# Reading the interface between a minibinder and a NIPSNAP protein

The target was a NIPSNAP family protein from Flavobacterium.

Target sequence: MITCHLKYVIDPYQLEVFEDYGKRWIKIVNRLGGQHHGYFMPSEGANNIAYALFSFPSFADYENYRKAMFSKDDKECVDAFKLAEDTRCIISYERTFLSPVFE

The starting binder was a helical minibinder of 76 residues.

Starting sequence: GESLFFQFHREARALERRLGRLDAADRIVALAERYAARIEAALASGENPRENAQDLNDVRNQRRSRRQLARRRRRR

Modelled complex:
């Protein structure tokens, strides 16, 4: 199993747009074979940093997901990308792959 | 085709298996530089812009991570 960690630097004036973006990706990841663990919005502290976590059974499964998410025929993915592109709610992001540990 | 990030990932993993993580770090930095240049060229030609933008971001992040490891490497 592999976990993808995202750290987002977001436009603090567009937190509601980014929350919508996150809700869309939770549904998309779960549909495409992943397990999404949630988006974590600013609360106390920095006003422009958010995180997301989701997992796949293997790196190969993540690779298949990544091909699917860029499909021009997947309207949910296209619309989610357009939301972020049109609003510029995401300033930058960093993706890290983690080996999760569970009981 | 296979994304340029996944090609980079496989080559980087092969280097780590052969040399160990610490000794592979400088070679992976150089590898990431070559892949970033290929992805930048693909972006300039308009090729798969969403995928290549994410691939470039991911390769650059891996380069940064490996540069930090290479700078802090100690020989045994």
């Amino acid at each position: 199993m592999i976990t993808c960690h995202l750290k987002y630097v977001i436009d603090p004036y567009q937190l509601e747009v980014f929350e919508d973006y996150g809700k869309r990706w939770i549904k998309i990841v779960n549909r495409l074979g992943g397990q999404h663990h949630g988006y974590f919005m600013p609360s106390e502290g920095a006003n422009n940093i958010a995180y997301a976590l989701f997992s796949f059974p293997s790196f190969a499964d993540y690779e298949n997901y990544r091909k699917a998410m860029f499909s021009k025929d997947d309207k949910e993915c296209v619309d989610a990308f357009k939301l972020a592109e049109d609003t510029r709610c995401i300033i930058s992001y960093e993706r890290t792959f983690l080996s999760p540990v569970f009981e | 085709g296979e994304s340029l990030f996944f090609q980079f990932h496989r080559e980087a993993r092969a280097l780590e298996r052969r040399l160990g993580r610490l000794d592979a770090a400088d070679r992976i930095v150089a590898l990431a530089e070559r892949y970033a240049a290929r992805i930048e060229a693909a972006l300039a030609s308009g090729e798969n812009p969403r995928e290549n933008a994410q691939d470039l971001n991911d390769v650059r992040n891996q380069r940064r991570s490996r540069r930090q490891l290479a700078r802090r490497r100690r020989r045994r």

The site on the target had a helical part, formed by Phe59, Tyr62, Glu63, Arg66, Met69, Phe70, Val78, Phe81, Lys82 and Glu85, and a strand part, formed by Tyr93, Glu94, Arg95 and Phe97. Aromatic rings thus lay among charged side chains. The binder met this surface with its first and third helices.

Every structure and outcome here was computed, so changes in affinity are predictions and not measurements. Each round made one or two swaps in the working design, the best sequence up to that point, and was judged against it.

## Round 1: E51V

Glu51, in the binder's third helix, rested against the target's Phe70 and was swapped for valine. Predicted affinity decreased sharply.

Val51 only grazed Arg66 and Phe70, and the binder shifted. Its Ser3 gained hydrogen bonds to the target's Glu63 and its Phe6 reached Ala60, but its Arg50 lost Phe81 and Glu85, and its Gln54 left Phe70. Valine is short and branches at its β-carbon, which probably suited both the helix and the reach to Phe70 poorly.

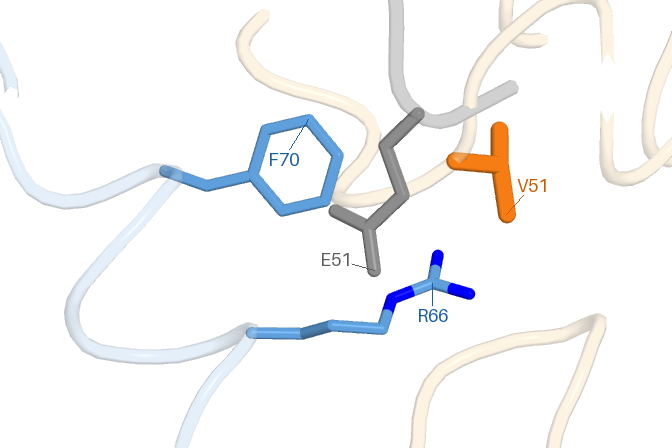
E51V beside the target's Arg66 and Phe70, with the old binder laid onto the new pose, the old side chain gray, the new one orange and target residues blue. Dashes in these pictures mark polar contacts in a single prediction; the text follows the consensus of the predictions, so the two can differ.

## Round 2: H9L

Leucine replaced His9, a first-helix residue of the binder that lay against the target's Phe59. Predicted affinity was essentially unchanged.

Leu9 kept the same contact. Either an imidazole ring or an aliphatic side chain could apparently cover this part of Phe59. The working design retained histidine.

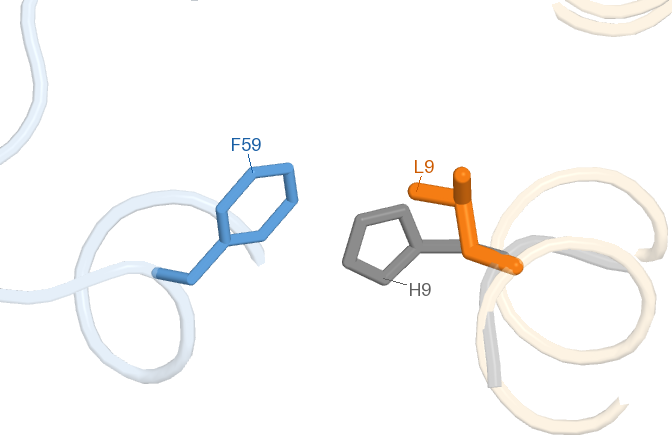
H9L next to the target's Phe59.

## Round 3: R18A

The binder's Arg18, farther along the first helix, had no lasting contact with the target and was trimmed to alanine. This left predicted affinity about where it had been.

Ala18 also stayed clear of the target, so there was probably no interaction to lose. The swap was not kept.

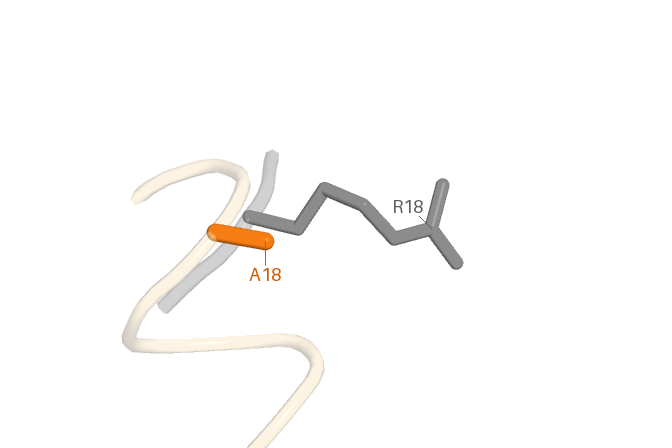
R18A, with no target residue near enough to draw.

## Round 4: R18E

The same Arg18, away from the interface, became glutamate, reversing its charge. Predicted affinity held steady.

Glu18 found no partner on the target either. Positive, neutral and negative side chains had now fared alike, suggesting that the position mattered little to the interface. Arginine stayed.

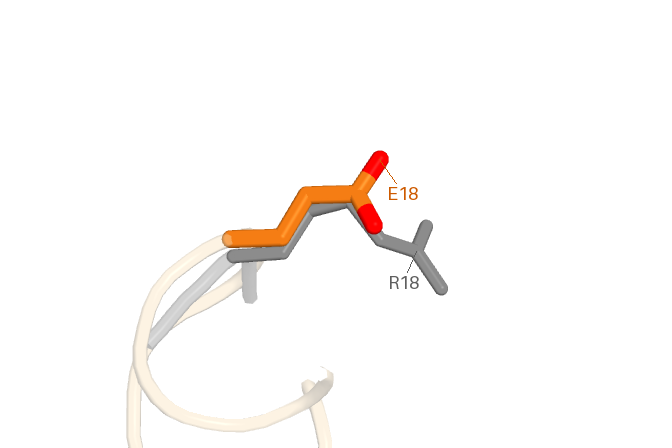
R18E, with no target residue in drawing range.

## Round 5: R50F

The binder's Arg50, in the third helix, lay against the target's Phe70 and Phe81 and formed a salt bridge with Glu85. It was swapped for phenylalanine. A large decrease in predicted affinity followed.

The variant could not be placed reliably on the target, so its contacts could not be read. Arginine can lie along aromatic rings while its charged tip pairs with an acid. Phenylalanine offered only the nonpolar half of that combination, in a more rigid shape, which may explain the loss.

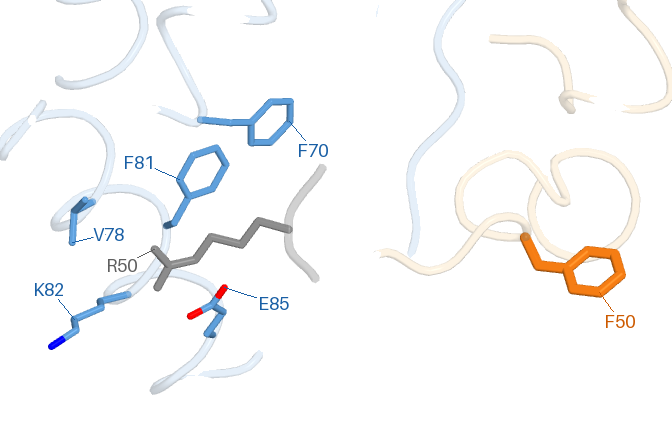
R50F laid onto the earlier design's pose, among the target's Phe70, Val78, Phe81, Lys82 and Glu85.

## Round 6: A53I

Ala53, in the binder's third helix, just brushed the target's Tyr93 and was enlarged to isoleucine. There was no appreciable change in predicted affinity.

Ile53 still only skimmed the tyrosine. The added bulk seemed to fit without burying much more of the target, and alanine was retained.

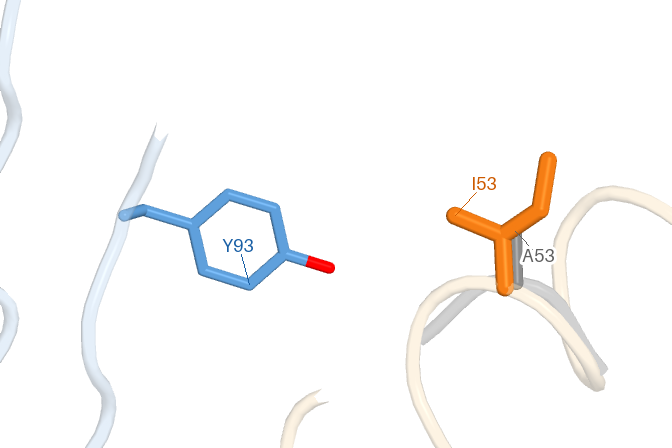
A53I near the target's Tyr93.

## Round 7: Q54M

The binder's Gln54, in the third helix, touched the target's Phe70 and hydrogen-bonded to Arg95. Methionine took its place. Predicted affinity increased, and Q54M entered the working design.

Met54 gave up the hydrogen bond but nestled among Arg66, Met69, Phe70 and Arg95. Arginines have nonpolar stems, so this patch was greasier than its charges suggested. A flexible hydrophobic side chain probably filled it better than a polar amide had.

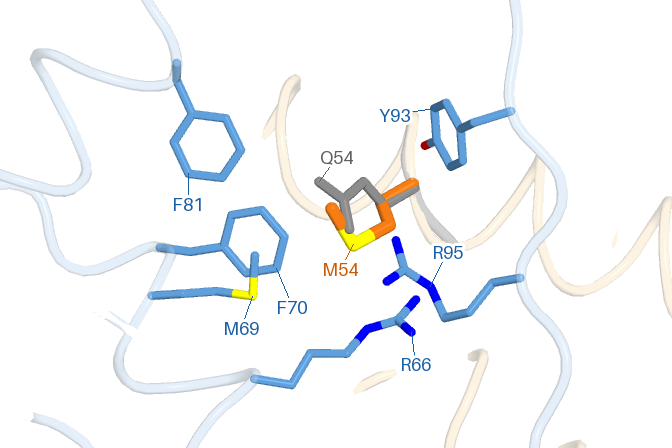
Q54M among the target's Arg66, Met69, Phe70, Phe81, Tyr93 and Arg95.

## Round 8: E51I

In the new working design, the binder's Glu51 leaned on the target's Phe70 and also formed a salt bridge with Lys67. It was swapped for isoleucine. Predicted affinity fell steeply.

Ile51 kept the Phe70 contact but could not pair with Lys67. That bridge had been absent from the starting design, where valine also did badly, so it was unlikely to be the whole explanation. Both replacements were nonpolar and β-branched, and either property may have been the problem. Glu51 stayed.

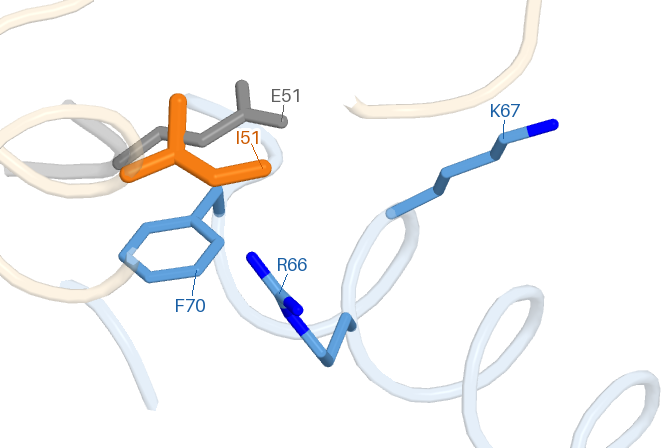
E51I with the target's Arg66, Lys67 and Phe70.

## Round 9: D58I

The binder's Asp58, in the third helix, formed salt bridges with the target's Arg66 and Arg95 and also lay against the latter. Isoleucine was put in its place. The result was a decrease in predicted affinity.

Ile58 touched Arg95 and Phe97 but made no salt bridges. Elsewhere, the binder's Glu51 paired with Arg66, its Asn57 hydrogen-bonded to the Arg95 backbone, and its Asn61 reached Thr96. These gains apparently did not replace a carboxylate seated between the arginines, and the swap was dropped.

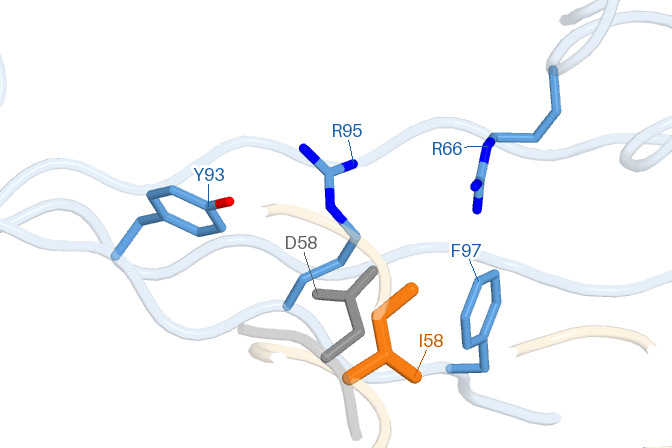
D58I with the target's Arg66, Tyr93, Arg95 and Phe97.

## Round 10: D58T

The binder's Asp58, still bridging the target's Arg66 and Arg95, was next swapped for threonine. Predicted affinity decreased greatly.

Thr58 touched only Phe97. The binder's Glu51 again turned to Arg66, and its Asn57 to the Arg95 backbone. A neutral hydroxyl was probably a poor substitute for the charge, and threonine also lacked isoleucine's contact with Arg95, which may account for the larger loss.

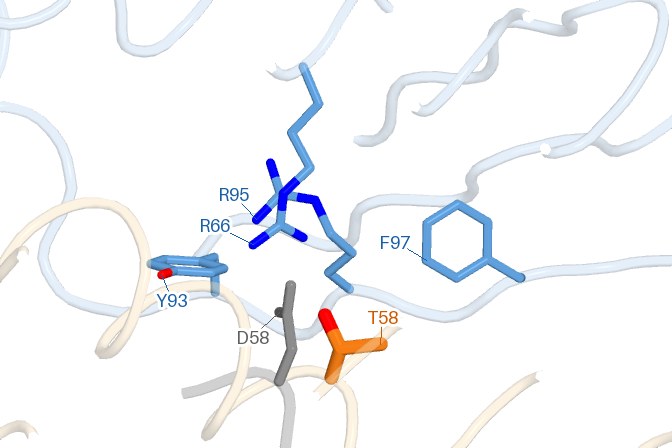
D58T with the target's Arg66, Tyr93, Arg95 and Phe97.

## Round 11: E51I + D58N

Two acids on the binder changed together. Glu51, which contacted the target's Lys67 and Phe70, became isoleucine, and Asp58, the partner of Arg66 and Arg95, became asparagine. Predicted affinity dropped a long way.

No dependable binding arrangement emerged. Asparagine preserved aspartate's shape without its charge, but E51I alone had already caused a large decrease, so the effect of D58N could not be separated out. Neither swap was kept.

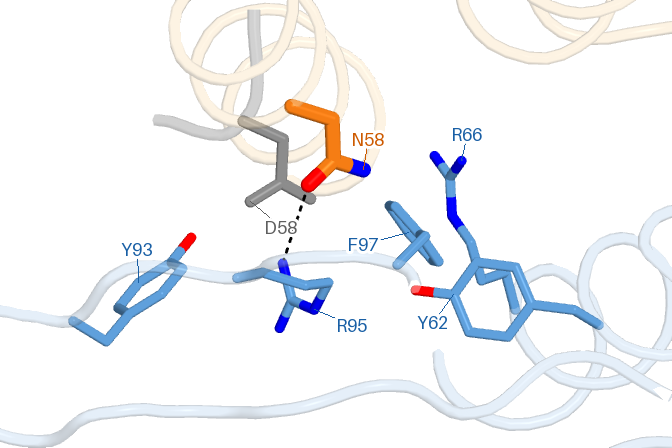
D58N with the target's Tyr62, Arg66, Tyr93, Arg95 and Phe97.

## Round 12: M54R

Arginine replaced the binder's Met54, which sat among the target's Arg66, Met69, Phe70 and Arg95. Predicted affinity went down.

Arg54 lay against Phe70 and Phe81, left Met69, and brought a positive charge close to Arg95. Repulsion and a poorer fit to the nonpolar patch were the likely costs. Methionine remained.

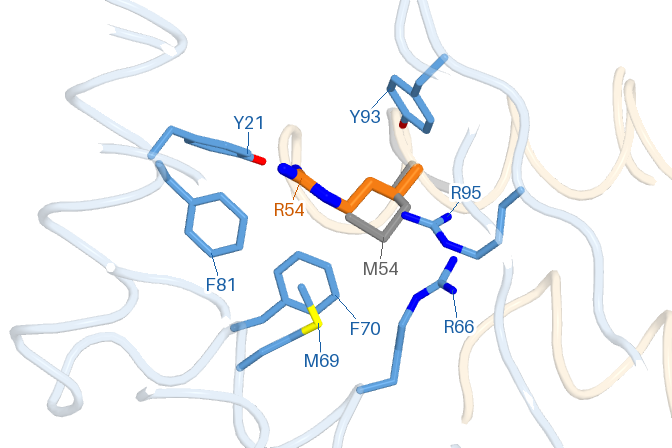
M54R among the target's Tyr21, Arg66, Met69, Phe70, Phe81, Tyr93 and Arg95.

## Round 13: F6D + N57D

The binder's Phe6, in the first helix, was surrounded by the target's Phe59, Tyr62, Glu63 and Arg66. Its Asn57, in the third, lay against Tyr93 and hydrogen-bonded to that residue's backbone. Both became aspartate. Predicted affinity decreased drastically.

The variant's position on the target was too uncertain to interpret. F6D removed a well-embedded ring and introduced an acid near Glu63, while N57D removed an amide's ability to donate hydrogen bonds. Either could have contributed, and both were discarded.

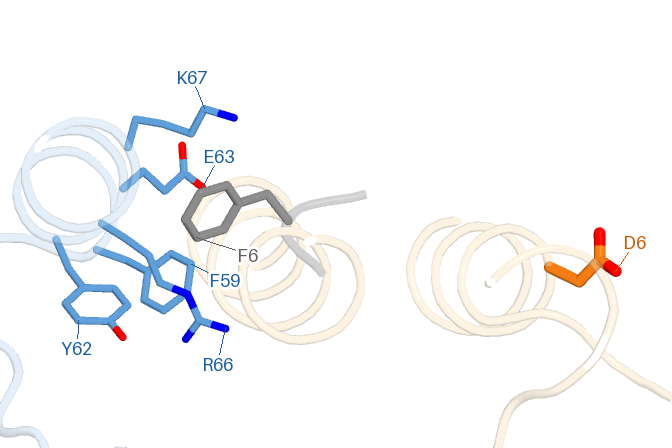
F6D laid onto the earlier design's pose, with the target's Phe59, Tyr62, Glu63, Arg66 and Lys67.

## Round 14: F5M + D58E

The binder's Phe5, in the first helix against the target's Phe59 and Phe97, became methionine. Its Asp58, between Arg66 and Arg95, was lengthened to glutamate. Together the swaps produced a large decrease in predicted affinity.

Met5 merely grazed Arg66, and Glu58 lay against Phe97 without salt bridges. The binder's Phe6 lost Tyr62 and Arg66, while its Ser3 gained hydrogen bonds to Glu63 and its His9 reached Phe97. Keeping the negative charge had not preserved the bridges, perhaps because length mattered too, but the loss of Phe5 could equally have unsettled the interface.

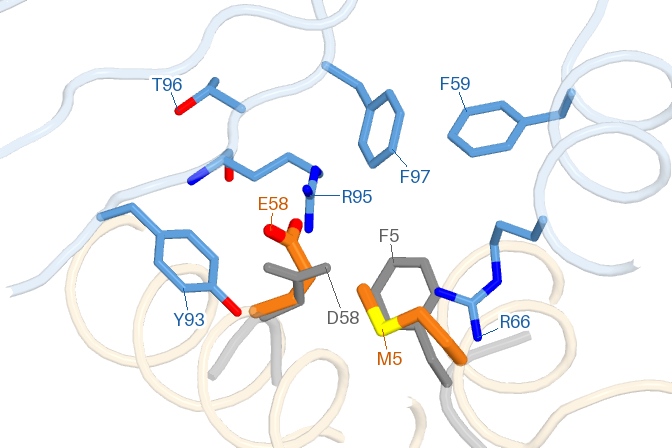
D58E and F5M with the target's Phe59, Arg66, Tyr93, Arg95, Thr96 and Phe97.

## Round 15: R63L + R76Q

The binder's Arg63, in the third helix, became leucine, and its Arg76, at the end of the chain, became glutamine. Neither arginine had been in regular contact with the target. Predicted affinity rose, and both swaps joined the working design.

Leu63 and Gln76 did not engage the target either, so the contacts did not explain the gain. Reducing the charge of a very arginine-rich stretch may have helped indirectly, but neither swap was tested alone.

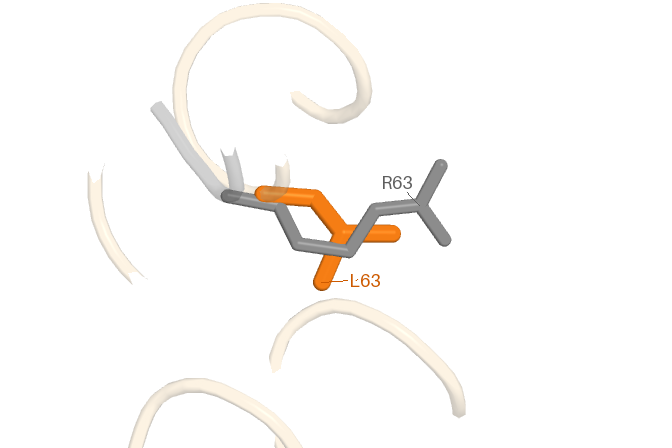
R63L, with no target residue close enough to show.

## Round 16: R13K

Lysine replaced the binder's Arg13, a first-helix residue with no consistent target contact. Predicted affinity stayed much the same.

Lys13 likewise made no lasting contact. A swap that conserved charge outside the interface probably had little to alter, and it was not adopted.

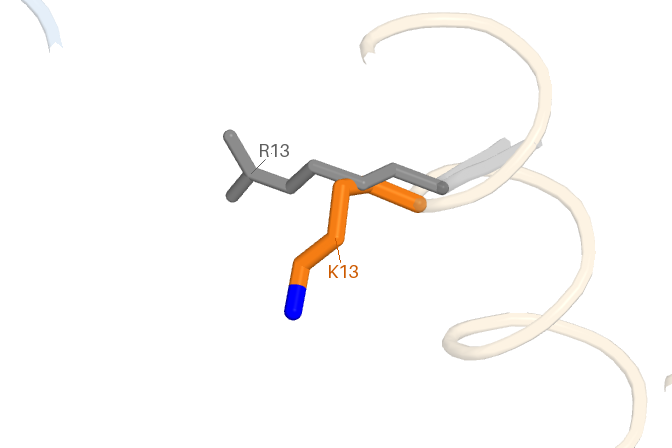
R13K, with no target residue nearby to draw.

## Round 17: E2T + M54R

The binder's Glu2, in the opening loop near the like-charged Glu63 of the target, became threonine. Its Met54, against Arg66, Met69, Phe70 and Arg95, became arginine. The pair decreased predicted affinity.

Thr2 removed the close approach of acids and made no stable contact. Arg54 touched Arg66, Phe70 and Arg95, but again lost Met69 and put its charge near Arg95. Given round 12, M54R was the likelier cause, and any benefit from E2T did not offset it.

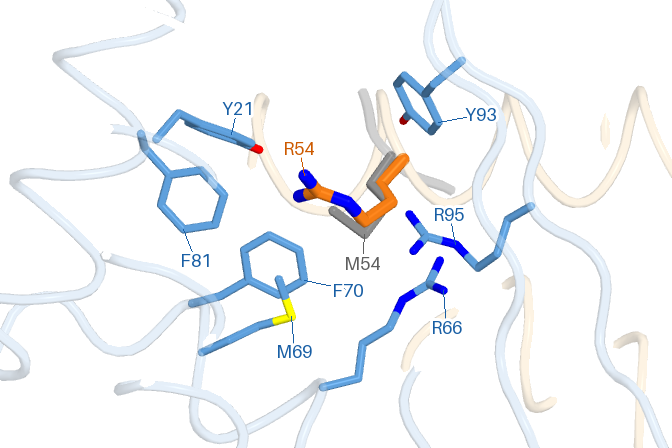
M54R with the target's Tyr21, Arg66, Met69, Phe70, Phe81, Tyr93 and Arg95.

## Round 18: E51K + N61D

The binder's Glu51, which in this working design touched only the target's Phe70, became lysine. Its Asn61, in the third helix against Glu94 and hydrogen-bonded to the Tyr93 backbone, became aspartate. Predicted affinity showed no real change.

Lys51 kept the Phe70 contact. Asp61 stayed against Glu94, despite the matching charge, and hydrogen-bonded to the Arg95 backbone. Position 51 therefore seemed to need a long, polar side chain without a β-branch more than it needed an acid, although the two swaps could have offset each other. Neither was carried forward.

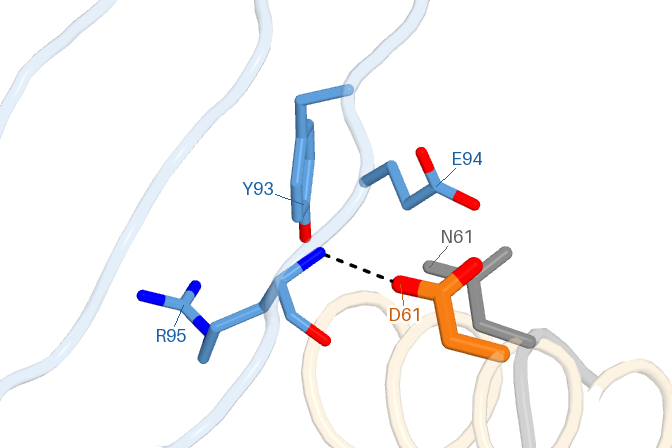
N61D beside the target's Tyr93, Glu94 and Arg95.

## Round 19: M54R + D58S

Arginine replaced the binder's Met54, set among the target's Arg66, Met69, Phe70 and Arg95, and serine replaced its Asp58, which bridged those arginines. Predicted affinity decreased by a wide margin.

Arg54 touched Phe70, Phe81 and the like-charged Arg95, while Ser58 hardly reached Arg95 or Phe97. New contacts from the binder's Phe5 to Phe59, Glu51 to Arg66 and Asn57 to the Arg95 backbone did not compensate. The decrease exceeded that for M54R alone in round 12, suggesting an added cost from losing the aspartate.

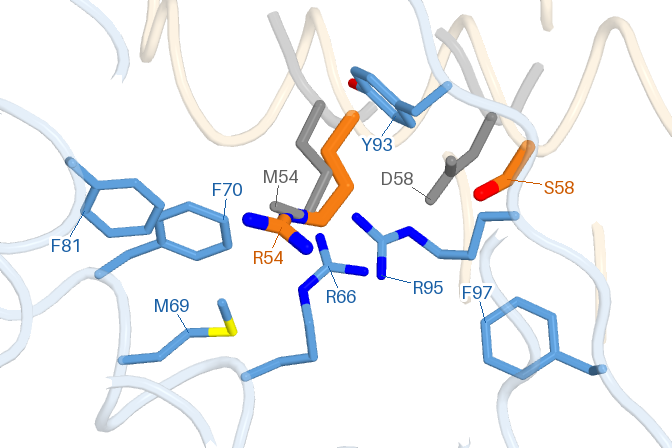
M54R and D58S with the target's Arg66, Met69, Phe70, Phe81, Tyr93, Arg95 and Phe97.

## The final design

The best design overall came from round 15 and carried Q54M + R63L + R76Q. Its predicted affinity was higher than that of the start, and its interface was modelled with confidence. That model also showed a salt bridge between the binder's Arg10 and the target's Glu63.

Final sequence: GESLFFQFHREARALERRLGRLDAADRIVALAERYAARIEAALASGENPRENAMDLNDVRNQLRSRRQLARRRRRQ

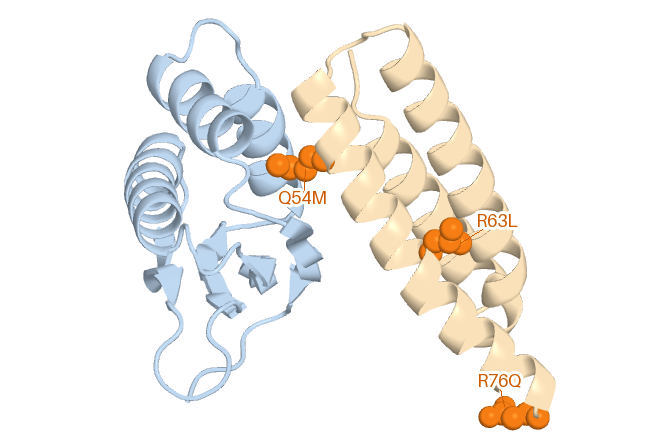
The whole final complex, with the target pale blue, the binder pale orange and the side chains that differ from the start as orange spheres.

## What this target wants from a binder

The predictions favored a third helix that matched both the charges and the nonpolar surfaces of the site. At binder position 58 they favored aspartate, bridging the target's Arg66 and Arg95, and every variant without it did worse. At 54 they favored methionine, flexible and hydrophobic, against Met69, Phe70 and the arginine stems. At 50 they favored arginine, which covered Phe70 and Phe81 while pairing with Glu85. Position 51 appeared to suit a long, polar side chain beside Phe70.

The models also placed the binder's Phe5 and Phe6 on the aromatic surface around the target's Phe59, Tyr62 and Phe97, and its Asn57 along the Tyr93 backbone. These looked worth preserving, though each was changed only alongside another swap. The binder's Asp55 paired with Arg66 and was never tested. Binder positions 9, 13, 18 and 53 tolerated the swaps tried, and the joint removal of arginines at 63 and 76 was favored for reasons that remained unclear.

The predictions argued against valine or isoleucine at binder position 51, phenylalanine at 50, a positive charge at 54 beside the target's Arg95, and trading the salt bridges at 58 for nonpolar contact.